# Side-chain swaps in an antibody against a HigB family toxin

The target is a type II toxin-antitoxin system HigB family toxin from Pseudomonadaceae.

Target sequence: MRLLGRDKLLPLKGKSEQIDKWISSWVSEIANANWKSPDELIEQYPSAQKVKEGHFSFCVCSSRYFIELTIAFAQGIAIITAPIKKL

Starting antibody Fv, with heavy and light chains each numbered sequentially: VH: QVHLVQSGAEVKEPGSSVTVSCKASGGTDSNLDISWVRQAPGQGLEWMGGIFVINGFTTSAQRFQGRVTFTADESTTTVYMDLSSLRSDDTAVYYCARLRFRPRENSAGESLPGLDSWGQGTLVTVSS VL: EIVMTQSPATLSLSSGERATLSCRASRSVRRRLAWYQQKPGQAPRLLIYDASKRATGFSARFAGSGSGTEFTLTISSLQSEDSAIYYCQQLYHGYNLTFGQGTKVEIK

Computed backbone of the complex, before any changes:
Amino acid sequence: MRLLGRDKLLPLKGKSEQIDKWISSWVSEIANANWKSPDELIEQYPSAQKVKEGHFSFCVCSSRYFIELTIAFAQGIAIITAPIKKL
Amino acid sequence: QVHLVQSGAEVKEPGSSVTVSCKASGGTDSNLDISWVRQAPGQGLEWMGGIFVINGFTTSAQRFQGRVTFTADESTTTVYMDLSSLRSDDTAVYYCARLRFRPRENSAGESLPGLDSWGQGTLVTVSS
Amino acid sequence: EIVMTQSPATLSLSSGERATLSCRASRSVRRRLAWYQQKPGQAPRLLIYDASKRATGFSARFAGSGSGTEFTLTISSLQSEDSAIYYCQQLYHGYNLTFGQGTKVEIK
């Protein structure tokens, strides 16, 4: 996938070593992913939730932080939105 | 190690509702995802649905949609299953079970190891 | 919906024999397959996850294998305490976790 919006992850940098490692792996994995459908995304990230068509929410390292990803599967483009902390 | 303790057995009339509680204790992580599985006498396991507590997301099997509701009280680490419009074929043992996502080594990806902790079960009997 | 079909319904064997239990998915579930053991009057126990990984507390006599649509649970030397019902469950969809109907294992 062509991954855009990586700068949106800056607020999470340095919160913990565990979060930093998770984000580094996640960014690399999304950038190298070749998902043709939502089912392939969910296979790799079974805790990810489809919020609406083409929009997925990922829990950051079992924390209260979430990342939303907008995906155009046909075009191979993924766009990161700002992280959300849930109570 | 998570321990799941369920509320006691219930006897209900047809058309009524039941609430089964499931209290979790002993775990160290804040993410507690609970599935509900029932088993009618002499029958197999039937997945009903579940709640993803930290996300507030619920899902149910199609045959229970409109009749089942899952809720959580995070302050007491307790989840609830409400089943309405009871009928005699709802007589079953109802289990809560923890669904746990395990991180893969050196990855943000996950494995899904199944339902690794189960409550003791709650018998719900719906009189004829 | 993914339908899980187990065979045989009942498997009656002598102590020490090899038991082979089958589980078939109506669609590929890749390796997102778990096995459970349930003894009478007890809650099920997770036995196998990710198709082949054994849960803590189970003997190496239990082995899971397969991927896609066809899966096998093998008990290499059947013991009396292995008498139970075994269920497979697919976890491919994450939010629709269907079970097979079960295979009862009996000791003659």

All structures and binding outcomes here are computer predictions rather than measurements.

## Heavy Phe101Thr and Ser107Ile

With the starting design as the baseline, what do these CDR-H3 swaps do?

Result: Predicted binding is greatly reduced, and the variant cannot be placed reliably. In the baseline, Phe101 rests against target Pro46 and Ser47, while Ser107 hydrogen-bonds to target Glu29. Threonine offers less surface and isoleucine has no hydroxyl, so either could be responsible.

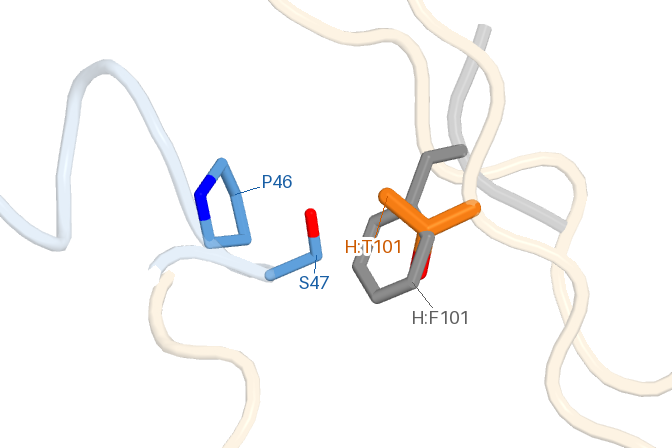
Heavy Phe101Thr beside target Pro46 and Ser47, with the old side chain gray, the new one orange and target residues blue. Each close-up shows one of several predicted models, with close polar atoms joined by dashes; only those that persist from model to model count as bonds in the text.

## Heavy Ala108Pro and Leu112Thr

How does the loop take a proline and a threonine?

Result: The pair is predicted to be harmless, without displacing the baseline. Ala108 touches target Trp22 and Trp26 and bonds to Glu29 through its backbone. Proline, lacking a backbone NH, only leans on Glu29, and heavy Ser107 loses its bond too. Thr112 grazes target Pro46, where leucine made firmer contact. New heavy-chain contacts with target Ser62 and Phe66 may compensate.

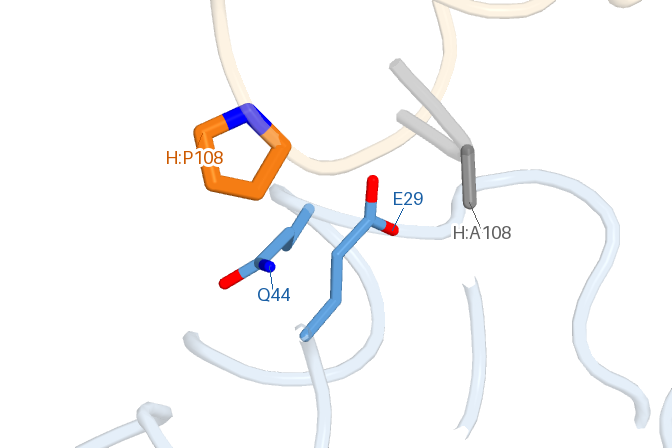
Heavy Ala108Pro near target Glu29 and Gln44, with the old binder overlaid on the new pose.

## Heavy Phe101Ile and light Tyr95Lys

What follows from replacing an aromatic ring in each CDR3?

Result: Predicted binding is essentially unchanged, so the baseline stays. Ile101 keeps target Ser47 but loses Pro46. Lys95 preserves tyrosine's hydrogen bond to the target Ala48 backbone and also reaches that of Pro46, while heavy Gly109 gains a backbone bond to Glu29. Gains and losses plausibly cancel.

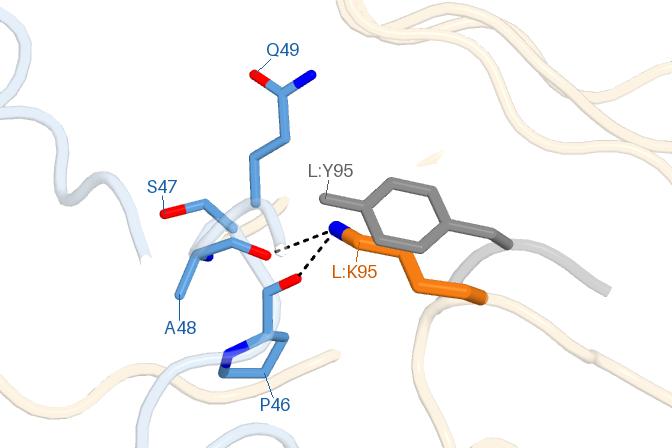
Light Tyr95Lys beside target Pro46, Ser47, Ala48 and Gln49.

## Heavy Ala108Pro and light Arg32Lys

How does the same proline fare alongside a CDR-L1 swap?

Result: This variant is expected to be a weaker binder. Proline again gives up the target tryptophans, and the Glu29 hydrogen bonds disappear. Lys32 retains arginine's contacts with target Glu43 but misses Pro46. The earlier gains at Ser62 and Phe66 are absent, perhaps leaving proline's cost unpaid.

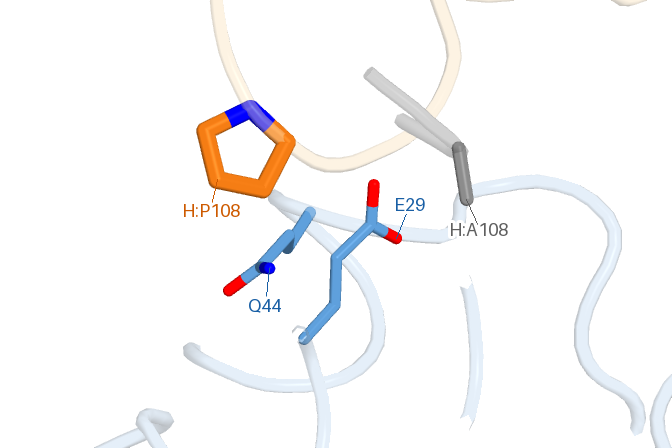
Heavy Ala108Pro near target Glu29 and Gln44, with the old binder overlaid on the new pose.

## Heavy Ala108Ile and light Tyr95Met

What happens with isoleucine in CDR-H3 and methionine in CDR-L3?

Result: The swaps are predicted to be very harmful, and no dependable pose emerges. Branched isoleucine may crowd the spot alanine occupies against target Trp22 and Trp26. Methionine also lacks a hydroxyl to offer the target Ala48 backbone.

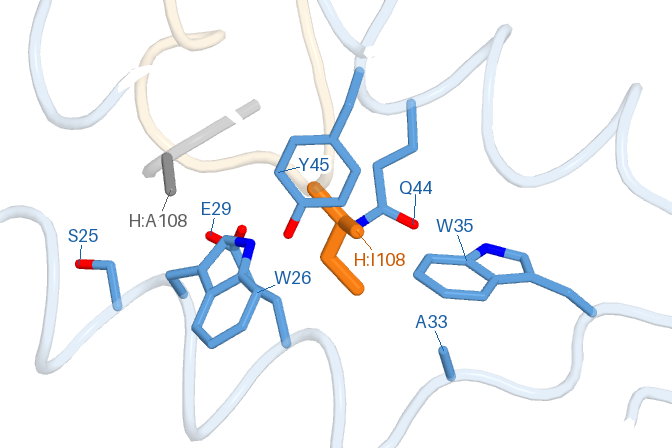
Heavy Ala108Ile overlaid on the baseline pose, near target Ser25, Trp26, Glu29 and Tyr45.

## Heavy Ser107Ala and Glu110Arg

What comes of removing a hydroxyl and reversing a charge in CDR-H3?

Result: Predicted binding is sharply reduced, with the antibody's placement uncertain. Glu110 normally pairs its backbone with target Gln44, lies against Pro46, and hydrogen-bonds to the backbone and side chain of Ser47. Arginine's side chain donates hydrogen bonds where glutamate's accepts them, a likely mismatch. Alanine also removes the hydroxyl serving target Glu29.

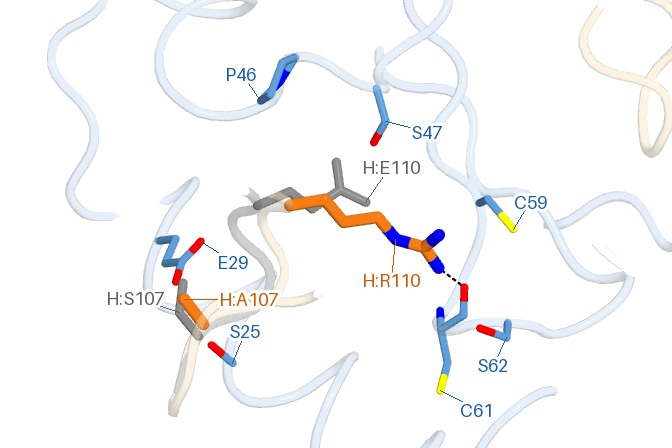
Heavy Glu110Arg and Ser107Ala near target Ser25, Glu29, Pro46 and Ser47.

## Light Arg32His and Gly94Val

How do these swaps in CDR-L1 and CDR-L3 compare with the baseline?

Result: Predicted binding is improved, and this variant becomes the baseline. Arg32 bonds to the backbone of target Glu43, whereas His32 bonds to its side chain, staying against that residue but leaving Pro46. Val94 brushes target Ile42 and Pro46, where glycine had no lasting contact. The redirected bond, the added nonpolar surface or both may help.

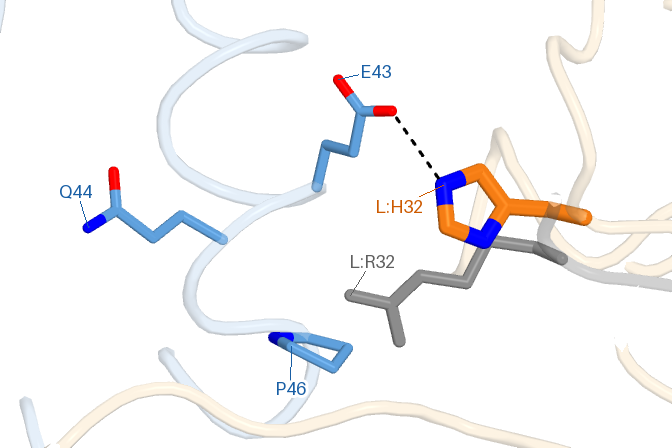
Light Arg32His beside target Glu43, Gln44 and Pro46.

## Heavy Leu112Met and light Arg30Met

What does a methionine in each chain do?

Result: A much weaker binder is expected. In the current baseline, light Arg30 forms salt bridges with target Glu40 and Glu43. Neutral methionine still touches Glu43 but cannot pair with its charge, and light His32 and Tyr92 lose hold of that residue too. Met112 merely skims target Pro46, replacing a leucine that here has no steady contact, so the lost charge is the likelier cause.

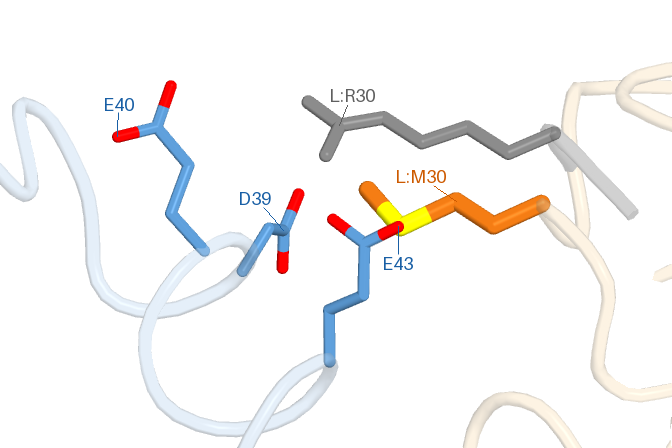
Light Arg30Met beside target Asp39, Glu40 and Glu43.

## Heavy Leu112Ser and light Tyr95Phe

What if CDR-H3 gains a hydroxyl while CDR-L3 loses one?

Result: The combination is predicted to be very harmful, leaving no trustworthy pose. Phenylalanine lacks the hydroxyl that presumably bonds to the target Ala48 backbone. Leu112 has no steady target contact to lose, though shrinking it could alter the loop's shape. Neither effect is isolated.

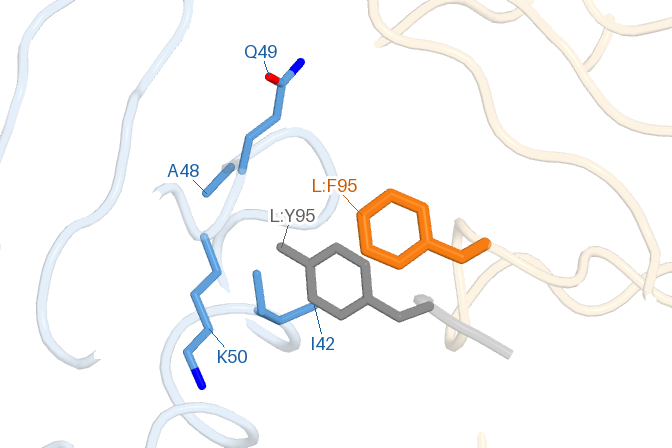
Light Tyr95Phe beside target Ile42, Ala48, Gln49 and Lys50.

## Heavy Asn31Ser and Glu110Trp

How does a smaller residue in CDR-H1 combine with a larger one in CDR-H3?

Result: Predicted binding is greatly reduced, and the complex has no reliable arrangement. Asn31 only grazes target Ser62, so suspicion falls on position 110. Tryptophan is bulky and, like arginine, cannot reproduce the carboxylate's hydrogen bonding to target Ser47.

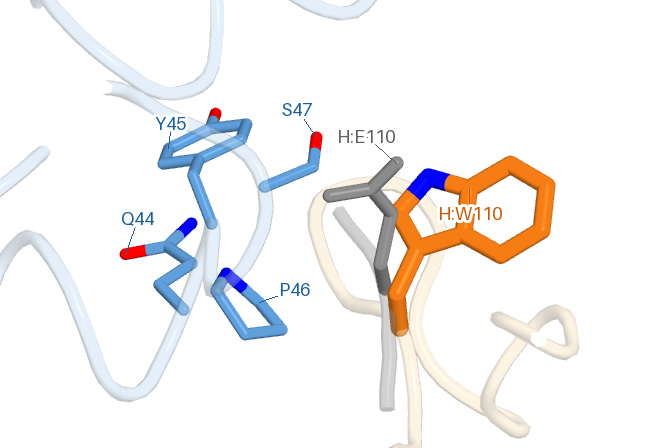
Heavy Glu110Trp overlaid on the baseline pose, near target Gln44, Tyr45, Pro46 and Ser47.

## Heavy Phe57Trp and light Arg27Trp

What do tryptophans in CDR-H2 and CDR-L1 change?

Result: The swaps are predicted to be harmless but bring no gain, and the baseline stands. Trp57 lies against target Gln49 just as phenylalanine does, suggesting that either ring serves. Trp27 makes no lasting contact, but in this baseline Arg27 only brushes target Asp39, so little is lost.

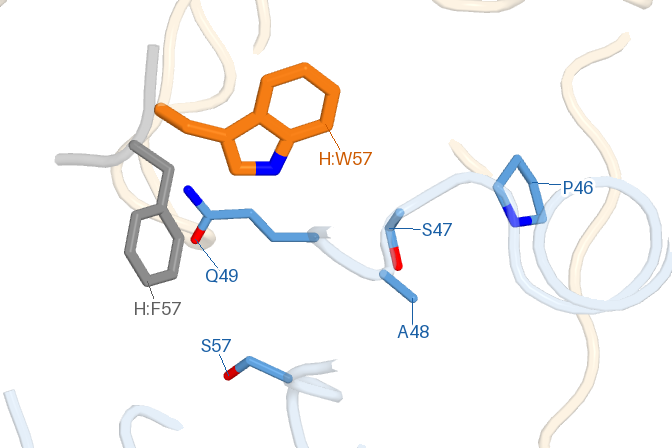
Heavy Phe57Trp near target Ser47, Ala48, Gln49 and Ser57.

## Heavy Arg104Tyr and light His32Asn

How does the antibody respond to these swaps in CDR-H3 and CDR-L1?

Result: The variant is expected to be a far weaker binder, with no convincing pose. Both original residues meet target Glu43, Arg104 faintly and His32 through close contact and a hydrogen bond. Tyrosine removes a positive charge near this acidic residue, and asparagine may not match histidine's reach.

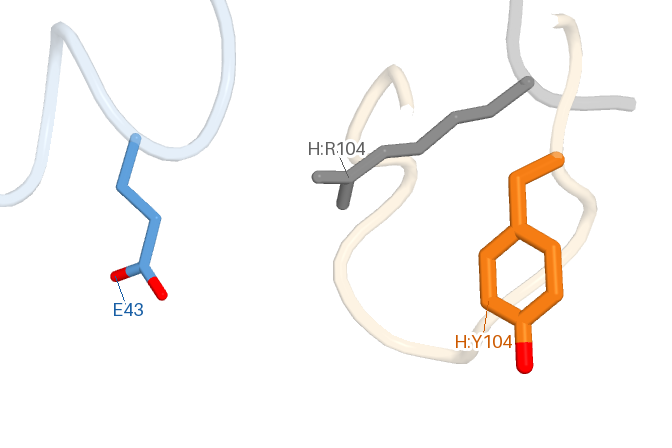
Heavy Arg104Tyr overlaid on the baseline pose, near target Glu43.

## Heavy Asn55Pro and light Arg30Glu

What is the effect of proline in CDR-H2 and a charge reversal in CDR-L1?

Result: Predicted binding is heavily reduced, and the pose is unresolved. Glutamate puts a negative charge where arginine pairs with target Glu40 and Glu43, probably turning attraction into repulsion. Proline could also distort the loop where Asn55 meets target Phe66.

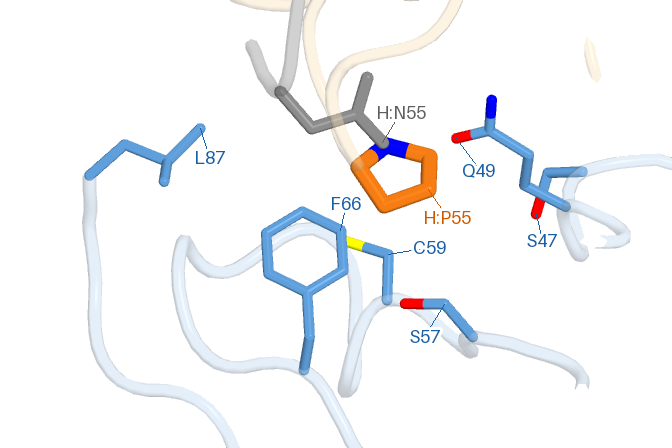
Heavy Asn55Pro overlaid on the baseline pose, near target Gln49, Cys59, Phe66 and Leu87.

## Light Arg30Lys and Tyr95Asp

What happens with lysine in CDR-L1 and aspartate in CDR-L3?

Result: The pair is predicted to be helpful and is carried into the baseline. Lys30 keeps the salt bridge to target Glu43, though not to Glu40. Asp95 gives up the Ala48 backbone bond and makes no steady contact, while light His93 settles against target Ile42. These contacts do not readily explain the gain, but they suggest the Ala48 bond is dispensable, so its loss alone may not explain the methionine and phenylalanine variants.

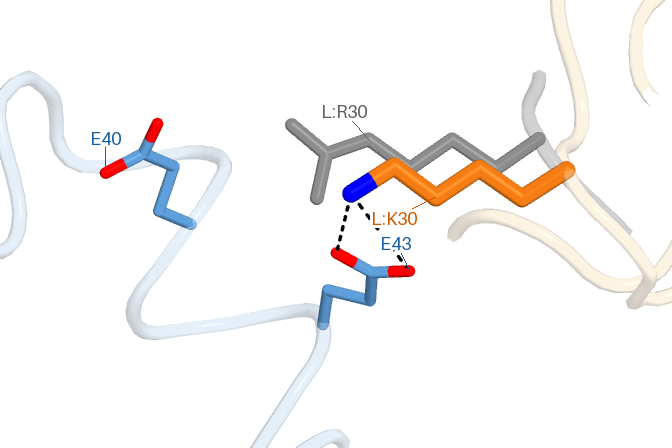
Light Arg30Lys beside target Glu40 and Glu43.

## Heavy Ser107Asn and light Tyr92Asn

How does an asparagine in each CDR3 fare?

Result: A far weaker binder is expected, and its position on the target is unclear. Asparagine can hydrogen-bond, but it may not fit where the smaller serine meets target Glu29. At light position 92, it removes the ring lying against target Glu43. Either loss could matter.

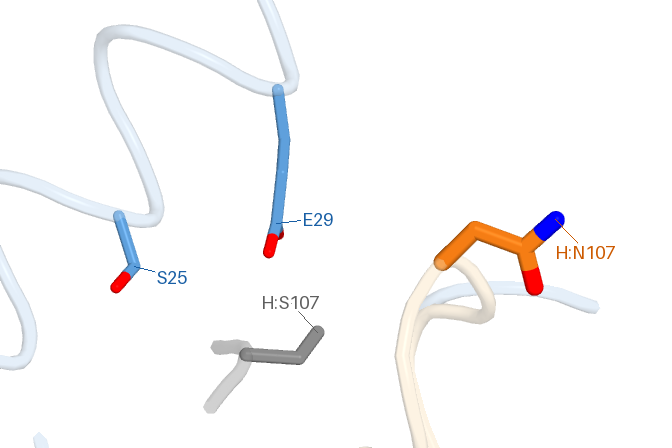
Heavy Ser107Asn overlaid on the baseline pose, near target Ser25 and Glu29.

## Heavy Ser30Pro and light Asp95Tyr

What follows when CDR-H1 takes a proline and CDR-L3 regains its tyrosine?

Result: Predicted binding is improved, making this the baseline. Pro30 rests on target Ser62, where serine had no steady contact. Tyr95 bonds to the backbones of target Ala48 and Lys50 and lies along Lys50. Heavy Ile54 shifts from Ser62 to Phe66, Asn55 bonds to Gln49, and Phe57 reaches Lys50, although light His93 leaves Ile42. Broader coverage of the target's strands may explain the gain, which belongs to the pair.

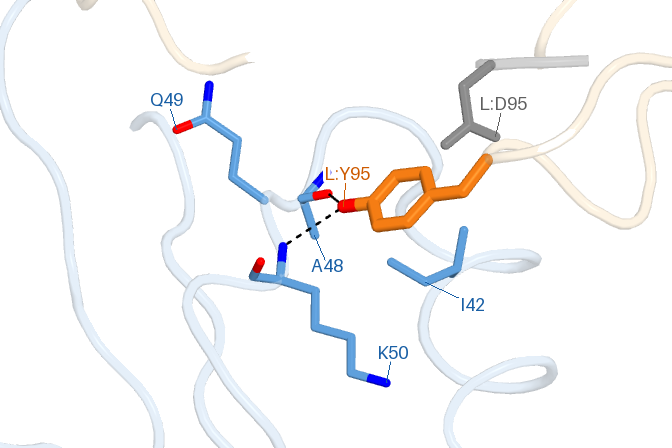
Light Asp95Tyr beside target Ile42, Ala48, Gln49 and Lys50.

## Heavy Phe101Leu and Leu112Ile

What do these nonpolar exchanges in CDR-H3 do?

Result: They are predicted to be very harmful, and no credible pose remains. In this baseline, both original residues touch target Pro46, and Phe101 also covers Ser47. Reshaping both may spoil the fit. Since isoleucine was tolerated at 101 in another pairing, loss of the ring is not a sufficient explanation.

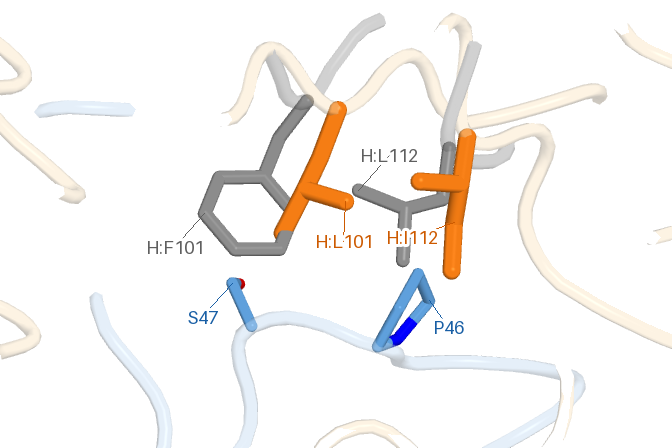
Heavy Phe101Leu and Leu112Ile overlaid on the baseline pose, near target Pro46 and Ser47.

## What the target asks of a binder

The best design carries heavy Ser30Pro and light Arg30Lys, Arg32His and Gly94Val, with light Tyr95 restored. It is expected to be a much stronger binder than the start, and its interface is modelled with confidence.

Final sequence: VH: QVHLVQSGAEVKEPGSSVTVSCKASGGTDPNLDISWVRQAPGQGLEWMGGIFVINGFTTSAQRFQGRVTFTADESTTTVYMDLSSLRSDDTAVYYCARLRFRPRENSAGESLPGLDSWGQGTLVTVSS VL: EIVMTQSPATLSLSSGERATLSCRASRSVKRHLAWYQQKPGQAPRLLIYDASKRATGFSARFAGSGSGTEFTLTISSLQSEDSAIYYCQQLYHVYNLTFGQGTKVEIK

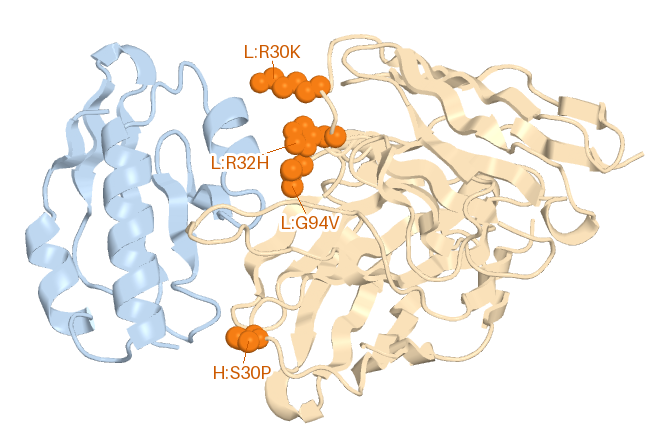
The final complex, with the target pale blue, the binder pale orange and side chains that differ from the start as orange spheres.

Every variant pairs its swaps, so preferences at single positions are inferences. In heavy CDR-H3, the predictions favor a small hydroxyl at 107 for target Glu29, alanine at 108 against Trp22 and Trp26, and glutamate at 110 for the stretch from Gln44 to Ser47. Phe101 and Leu112 supply nonpolar cover for Pro46.

On the light chain, they favor a positive charge at 30, histidine at 32 and tyrosine at 92 around target Glu43, with valine at 94 against Ile42. Position 95 accepts several polar side chains, with tyrosine reaching Ala48 and Lys50.

Elsewhere on the heavy chain, the favored design sets Pro30 and Asn31 at target Ser62, Ile54 against Phe66, and Asn55 and an aromatic residue at 57 against Gln49. Framework Glu74 pairs with target Arg64.

The predictions argue against replacing heavy Ser107 or Glu110, adding branched bulk at heavy 108, removing or reversing the charge at light 30, and putting a purely nonpolar side chain at light 95. They also counsel caution at heavy 101 and 112, where even conservative swaps, made together, greatly reduce predicted binding.